Scientist: The target is a YqgF/RNase H-like domain-containing protein from Cyanobacteriota: MNYLGFDPGRDKCGVAVMTGDRQILYHATVPSQTVSQQLPALCEQYQVGQVVMGNQTTAKQWQKQLKSYLPPAMALTLVDEKNSTVEARQRYWQMYPPQGLGRLVPLGLRTPPRPVDDIVAILLIERYLDVDSGRC

The starting binder is a nanobody, numbered sequentially along its chain: EVQLVESGGGVVQPGGSLRLSCAASGFTSSIIFMYWYRQAAGIERELIASISNRGIPSYVDSVKGRFTISRDNSENTMYLQMNSLRAEDTGLYYCAAVDIDSIKPPNRYWGQGTLVTVSS

Where do they meet?

Colleague: On the target's helical stretches S36 to Q45 and K64 to Y69, and the loop residues Q47 and L70 to A73. All three binder CDRs take part, along with framework residues such as Y37, L47 and V60. Every structure and effect here is computed, with no experimental confirmation.

Scientist: Is the S52N variant a tighter or a looser binder than the start?

Colleague: Neither; predicted affinity is about the same. In CDR2, serine and asparagine both rest against target E44 and hydrogen-bond to it, so the larger amide seems to add nothing. S52 stays.

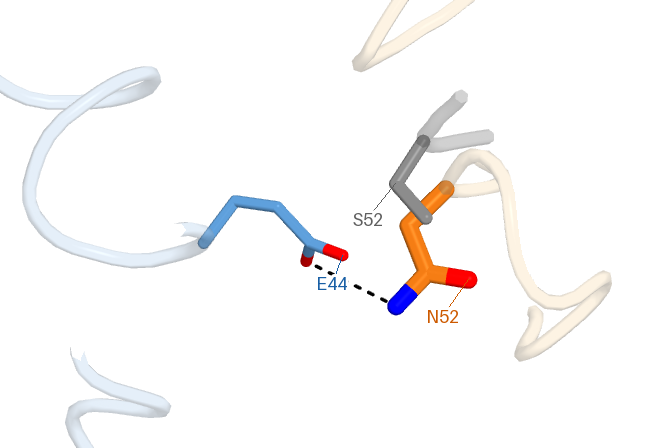
S52N beside target E44, with the old side chain gray, the new one orange and the target blue. In every panel, a dashed line is a polar contact in that particular model; the text counts only contacts that most of the models share.

Scientist: Could R54N boost binding?

Colleague: No, predicted binding drops sharply. This CDR2 arginine forms a salt bridge with target E44 and hydrogen-bonds to its backbone. With asparagine the binder cannot be placed reliably, plausibly because both charge and reach are gone.

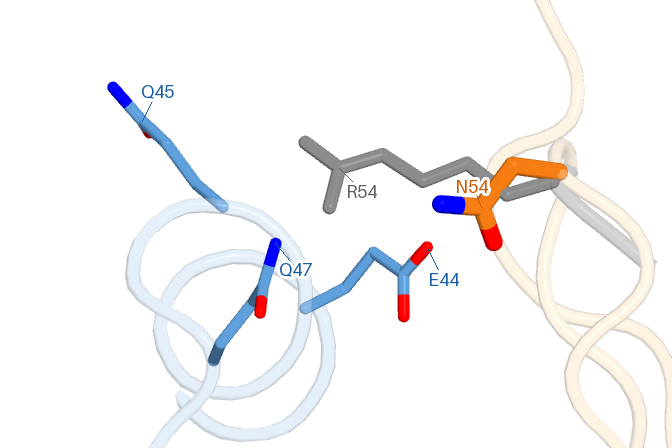
R54N overlaid on the earlier pose, with target E44, Q45 and Q47.

Scientist: Does the S50I variant lose affinity?

Colleague: Yes, a large loss is predicted. S50 in CDR2 only grazes target P71 and P72, and the variant has no dependable binding geometry. A branched, bulkier side chain may not fit beside those prolines.

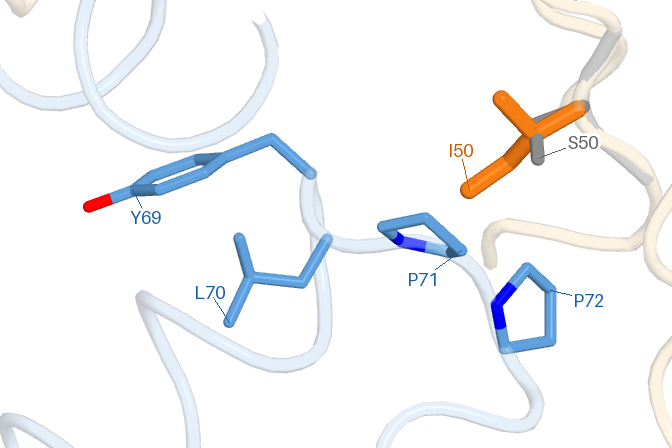
S50I overlaid on the earlier pose, with target Y69 through P72.

Scientist: Is R108D tolerated without loss of affinity?

Colleague: No, modelled affinity falls. R108 in CDR3 hydrogen-bonds to the backbone of target S36, whereas the variant's placement is uncertain. Aspartate is short, negative and unable to donate that bond, any of which could matter.

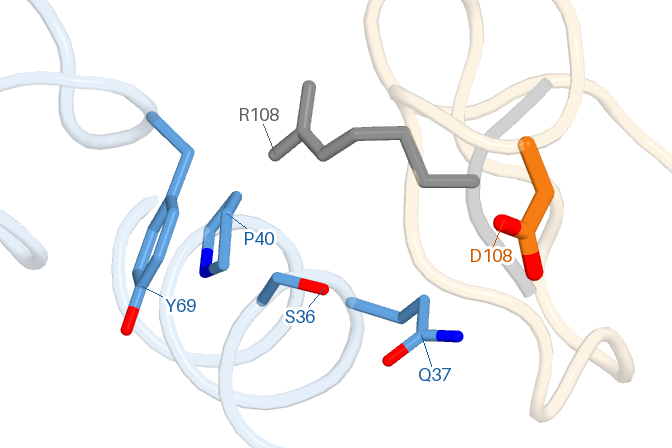
R108D overlaid on the earlier pose, with target S36, Q37, P40 and Y69.

Scientist: Would you class N53S as affinity-enhancing, affinity-reducing or neutral?

Colleague: Affinity-enhancing, by prediction, so it becomes the current lead. N53 in CDR2 hardly reaches target E44, but serine hydrogen-bonds to it through both backbone and side chain. The smaller residue probably lets the loop settle against the glutamate. Binder I100 also gains contact with target A41.

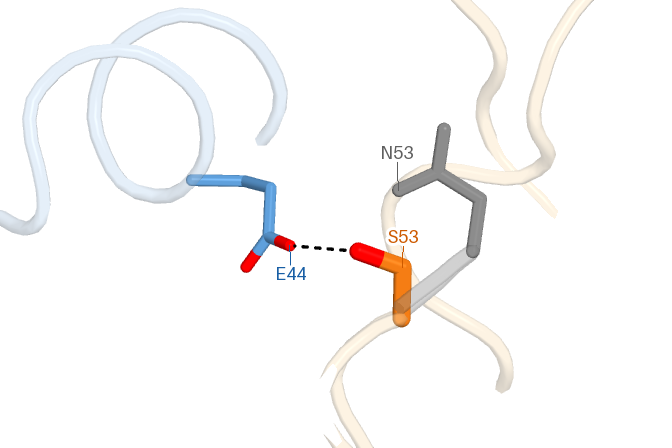
N53S beside target E44.

Scientist: Against the current lead, is S58M tighter or looser?

Colleague: Far looser in the prediction, with no trustworthy pose. S58 in CDR2 lies against target P71 and P72 and hydrogen-bonds to the backbone of A73. Methionine removes the hydroxyl and probably crowds this loop.

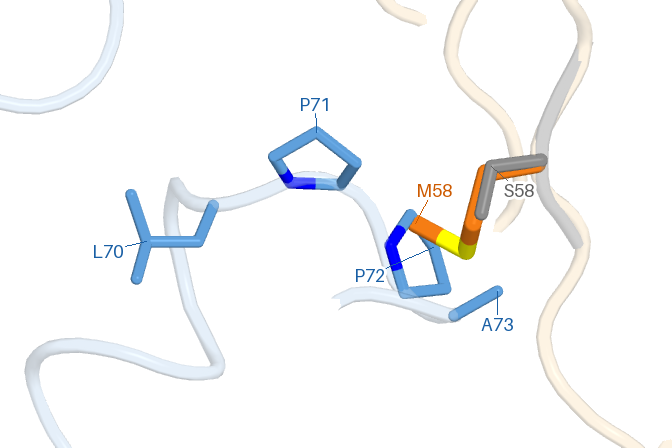
S58M overlaid on the earlier pose, with target L70 through A73.

Scientist: Could R108A strengthen binding?

Colleague: No, binding is expected to stay level. Alanine gives up arginine's bond to target S36 and its packing on Q37. Binder S58, I100 and P106 lose packing against target P72, A41 and Q37, respectively. New contacts, from binder R54 to target E44 and binder P106 to target Y69, may compensate. R108 stays.

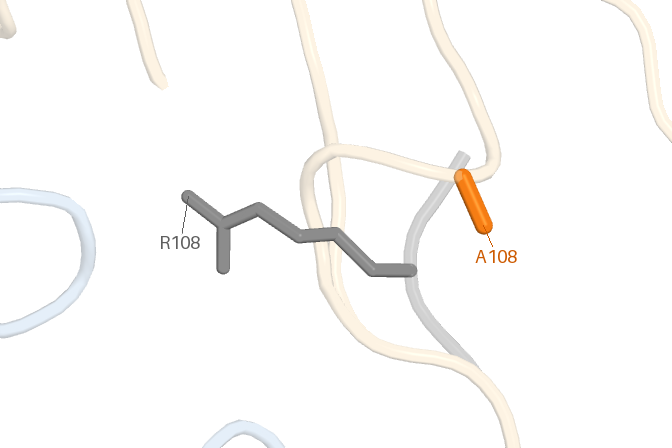
R108A, with the old binder overlaid on the new pose.

Scientist: Does F33I cost affinity?

Colleague: No, it gains predicted affinity and joins N53S in the current lead. In CDR1, phenylalanine touches target P40, E44 and P71, while isoleucine keeps only P71 in this variant. A smaller hydrophobic residue may fit more easily, but the contacts alone don't explain the gain.

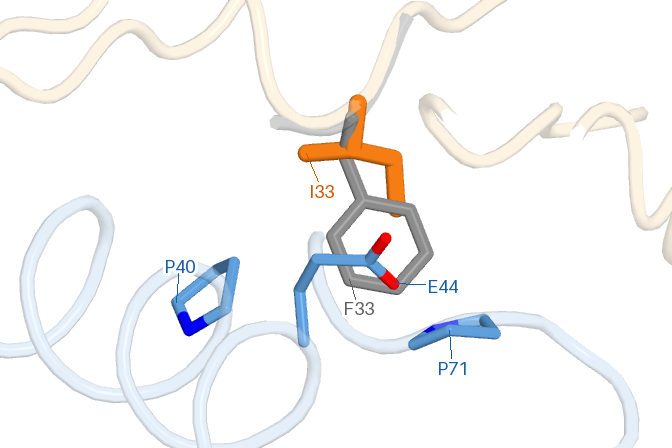
F33I with target P40, E44 and P71.

Scientist: Is I32L tolerated?

Colleague: Yes, with computed affinity about unchanged. Leucine loses this CDR1 position's packing against target A41 and E44, while binder P106 picks up target Q38. The lost contacts seem dispensable or offset. The current lead keeps I32.

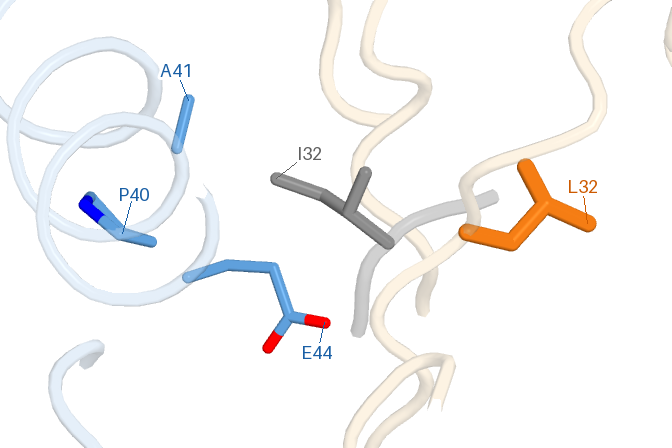
I32L with target P40, A41 and E44.

Scientist: Does R108K enhance affinity, reduce it or leave it alone?

Colleague: It reduces predicted affinity. Arginine bonds to the target's S36 backbone and leans on Q37; lysine merely skims those residues and target S68 and Y69. Positive charge alone appears insufficient here, perhaps because lysine lacks arginine's flat, hydrogen-bonding guanidinium group.

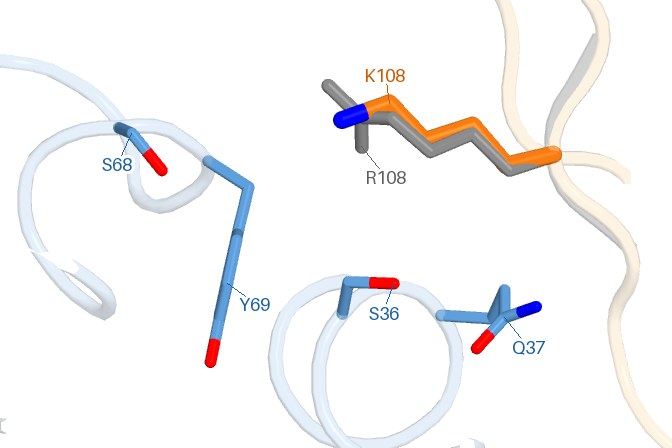
R108K with target S36, Q37, S68 and Y69.

Scientist: Does N107K bind more tightly or more loosely than the current lead?

Colleague: More tightly, as modelled, making the current lead N53S+F33I+N107K. Both residues at this CDR3 position only brush target Q37, though neighbouring binder P106 gains packing on target Q38. The benefit may be indirect, but that contact also appears with I32L without a net gain, so the cause is unclear.

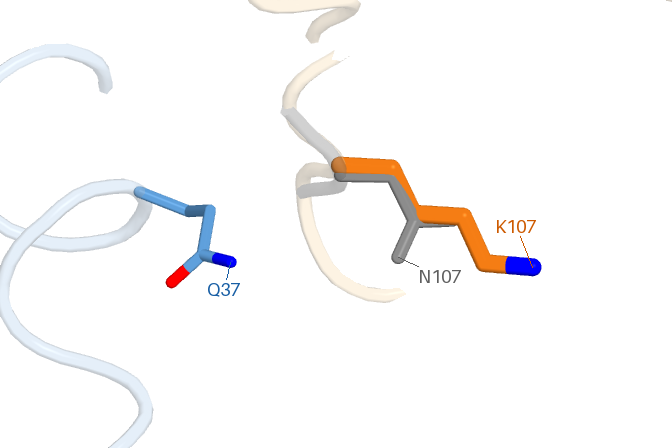
N107K beside target Q37.

Scientist: Could R108T improve binding?

Colleague: No, it is predicted to weaken binding greatly. Threonine sits against target Q37, the bond to target S36 disappears, and the binder shifts position. The side chain is probably too short to hold the original arrangement.

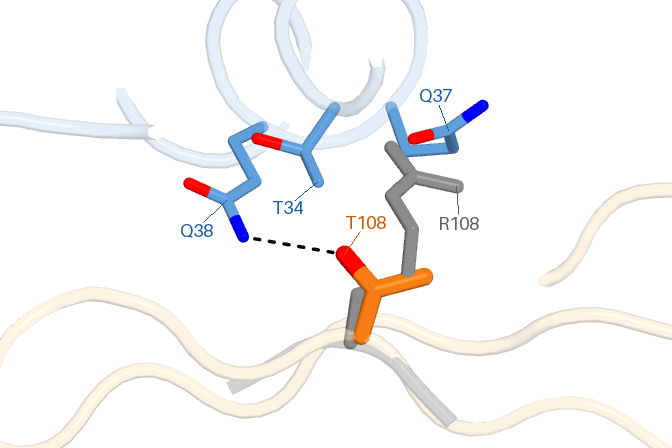
R108T with target T34, Q37 and Q38, the old binder overlaid on the new pose.

Scientist: Does R108A lose affinity when made in the current lead?

Colleague: Yes, the predicted loss is now large. The bond to target S36 is gone, and no convincing pose emerges. The same mutation is neutral with N53S alone, so reliance on arginine seems to depend on the rest of the binder. The roles of F33I and N107K in that difference aren't separated.

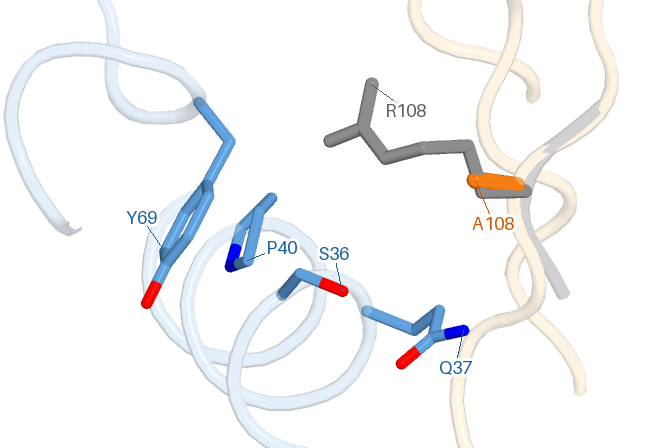
R108A overlaid on the earlier pose, with target S36, Q37, P40 and Y69.

Scientist: Can the binder take I100Y without losing affinity?

Colleague: No, computed affinity falls steeply. I100 in CDR3 lies along target A41, E44 and Q45, and tyrosine retains A41 and Q45. That modest change hardly explains the size of the drop, though a broad ring may suit this helix face poorly.

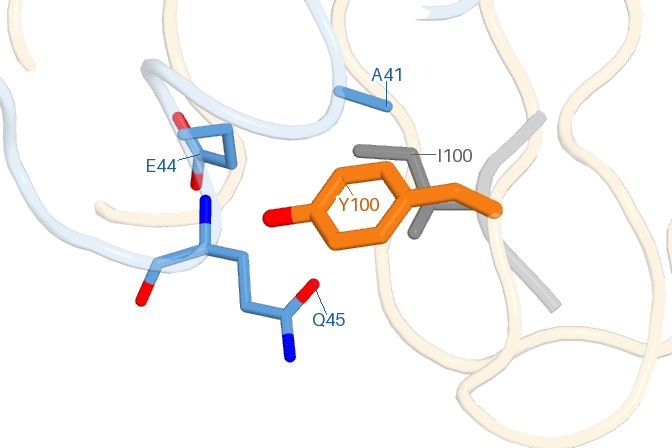
I100Y with target A41, E44 and Q45.

Scientist: How would you classify P106H?

Colleague: As strongly affinity-reducing in the prediction. This CDR3 proline nestles against target Q37, Q38 and A41. Histidine instead contacts target Q33 and T34, hydrogen-bonding to the Q33 backbone, and binder I33 loses a contact it has with target E44 in the current lead. The new bond apparently cannot replace proline's compact fit or its restraint on the loop.

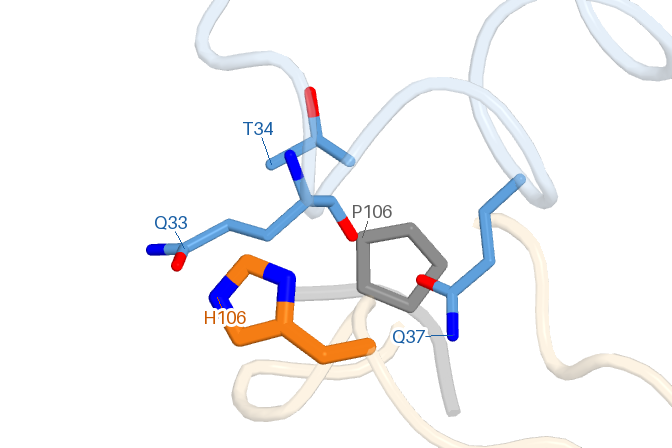
P106H with target Q33, T34 and Q37, the old binder overlaid on the new pose.

Scientist: Is the V98T variant tighter or looser?

Colleague: Looser, by prediction. Either residue at this CDR3 position has only marginal contact with target Q37, yet binder Y35 and R108 lose their bonds to the backbones of target Y69 and S36. Swapping a methyl for a hydroxyl may disturb the packing that positions them.

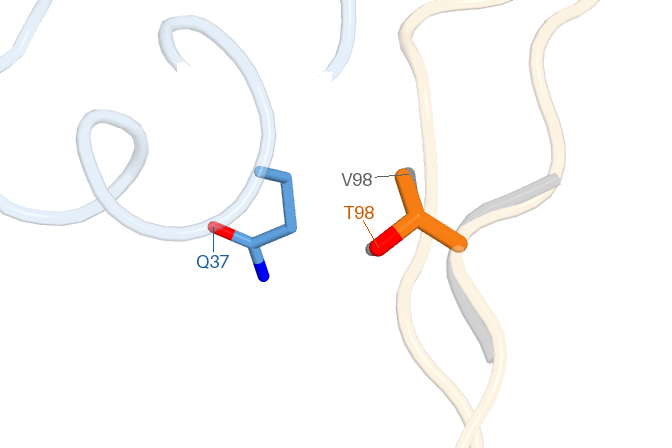
V98T beside target Q37.

Scientist: Could I33R boost binding?

Colleague: No, much weaker binding is expected, and the pose becomes uncertain. In the current lead, I33 rests on target P40 and E44. Although arginine could in principle pair with the glutamate, it is probably too long and polar for this spot.

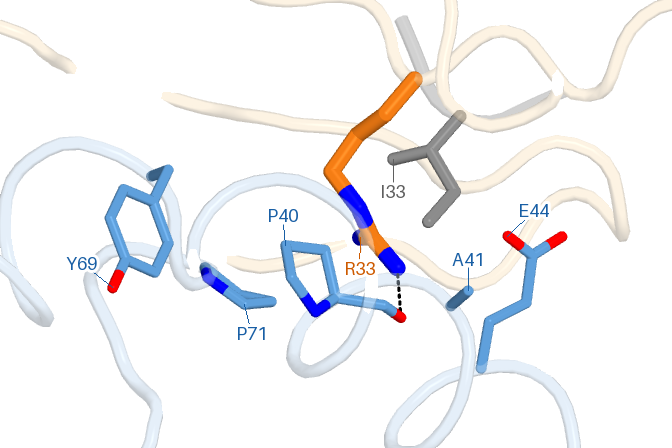
I33R overlaid on the earlier pose, with target P40, A41, E44, Y69 and P71.

Scientist: Which design comes out best overall?

Colleague: F33I+N53S+N107K, which is predicted to bind far better than the start and has a confidently modelled interface. Its sequence is: EVQLVESGGGVVQPGGSLRLSCAASGFTSSIIIMYWYRQAAGIERELIASISSRGIPSYVDSVKGRFTISRDNSENTMYLQMNSLRAEDTGLYYCAAVDIDSIKPPKRYWGQGTLVTVSS

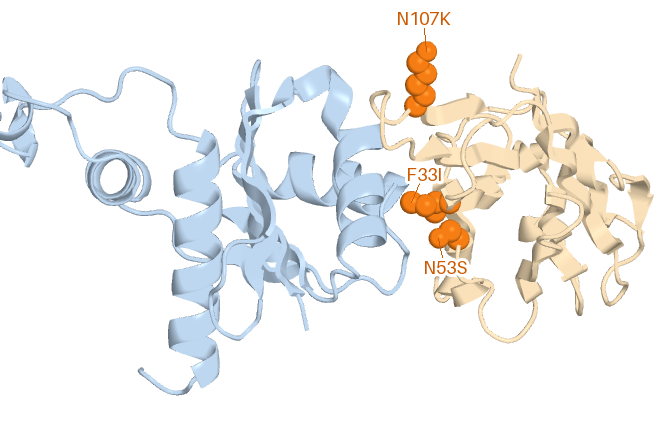
The whole final complex, target pale blue and binder pale orange, with side chains that differ from the start as orange spheres.

Scientist: So what does this target want from a binder?

Colleague: The predictions favor polar partners for target E44: a small hydrogen-bonding serine at binder position 53 and a salt-bridging arginine at 54. Beside the target's P71 and P72, they favor serines at binder 50 and 58. Along the helix from target Q37 to Q45, they prefer compact nonpolar binder residues, namely I33, I100 and P106, with V98 apparently in support.

Binder Y35, Y37 and R108 hydrogen-bond to the target backbone at Y69, S68 and S36, and binder L47 and V60 cover target P72, though of these only R108 is varied. Lysine is favored at binder 107 for unclear reasons, while 32 and 52 accept the conservative mutations tried.

The predictions argue against bulk at binder 50 or 58, arginine at 33, aromatic rings at 100 or 106, a hydroxyl at 98, and replacing R54 or R108. Position 108 also shows that a mutation tolerated in one design can be costly in a close relative.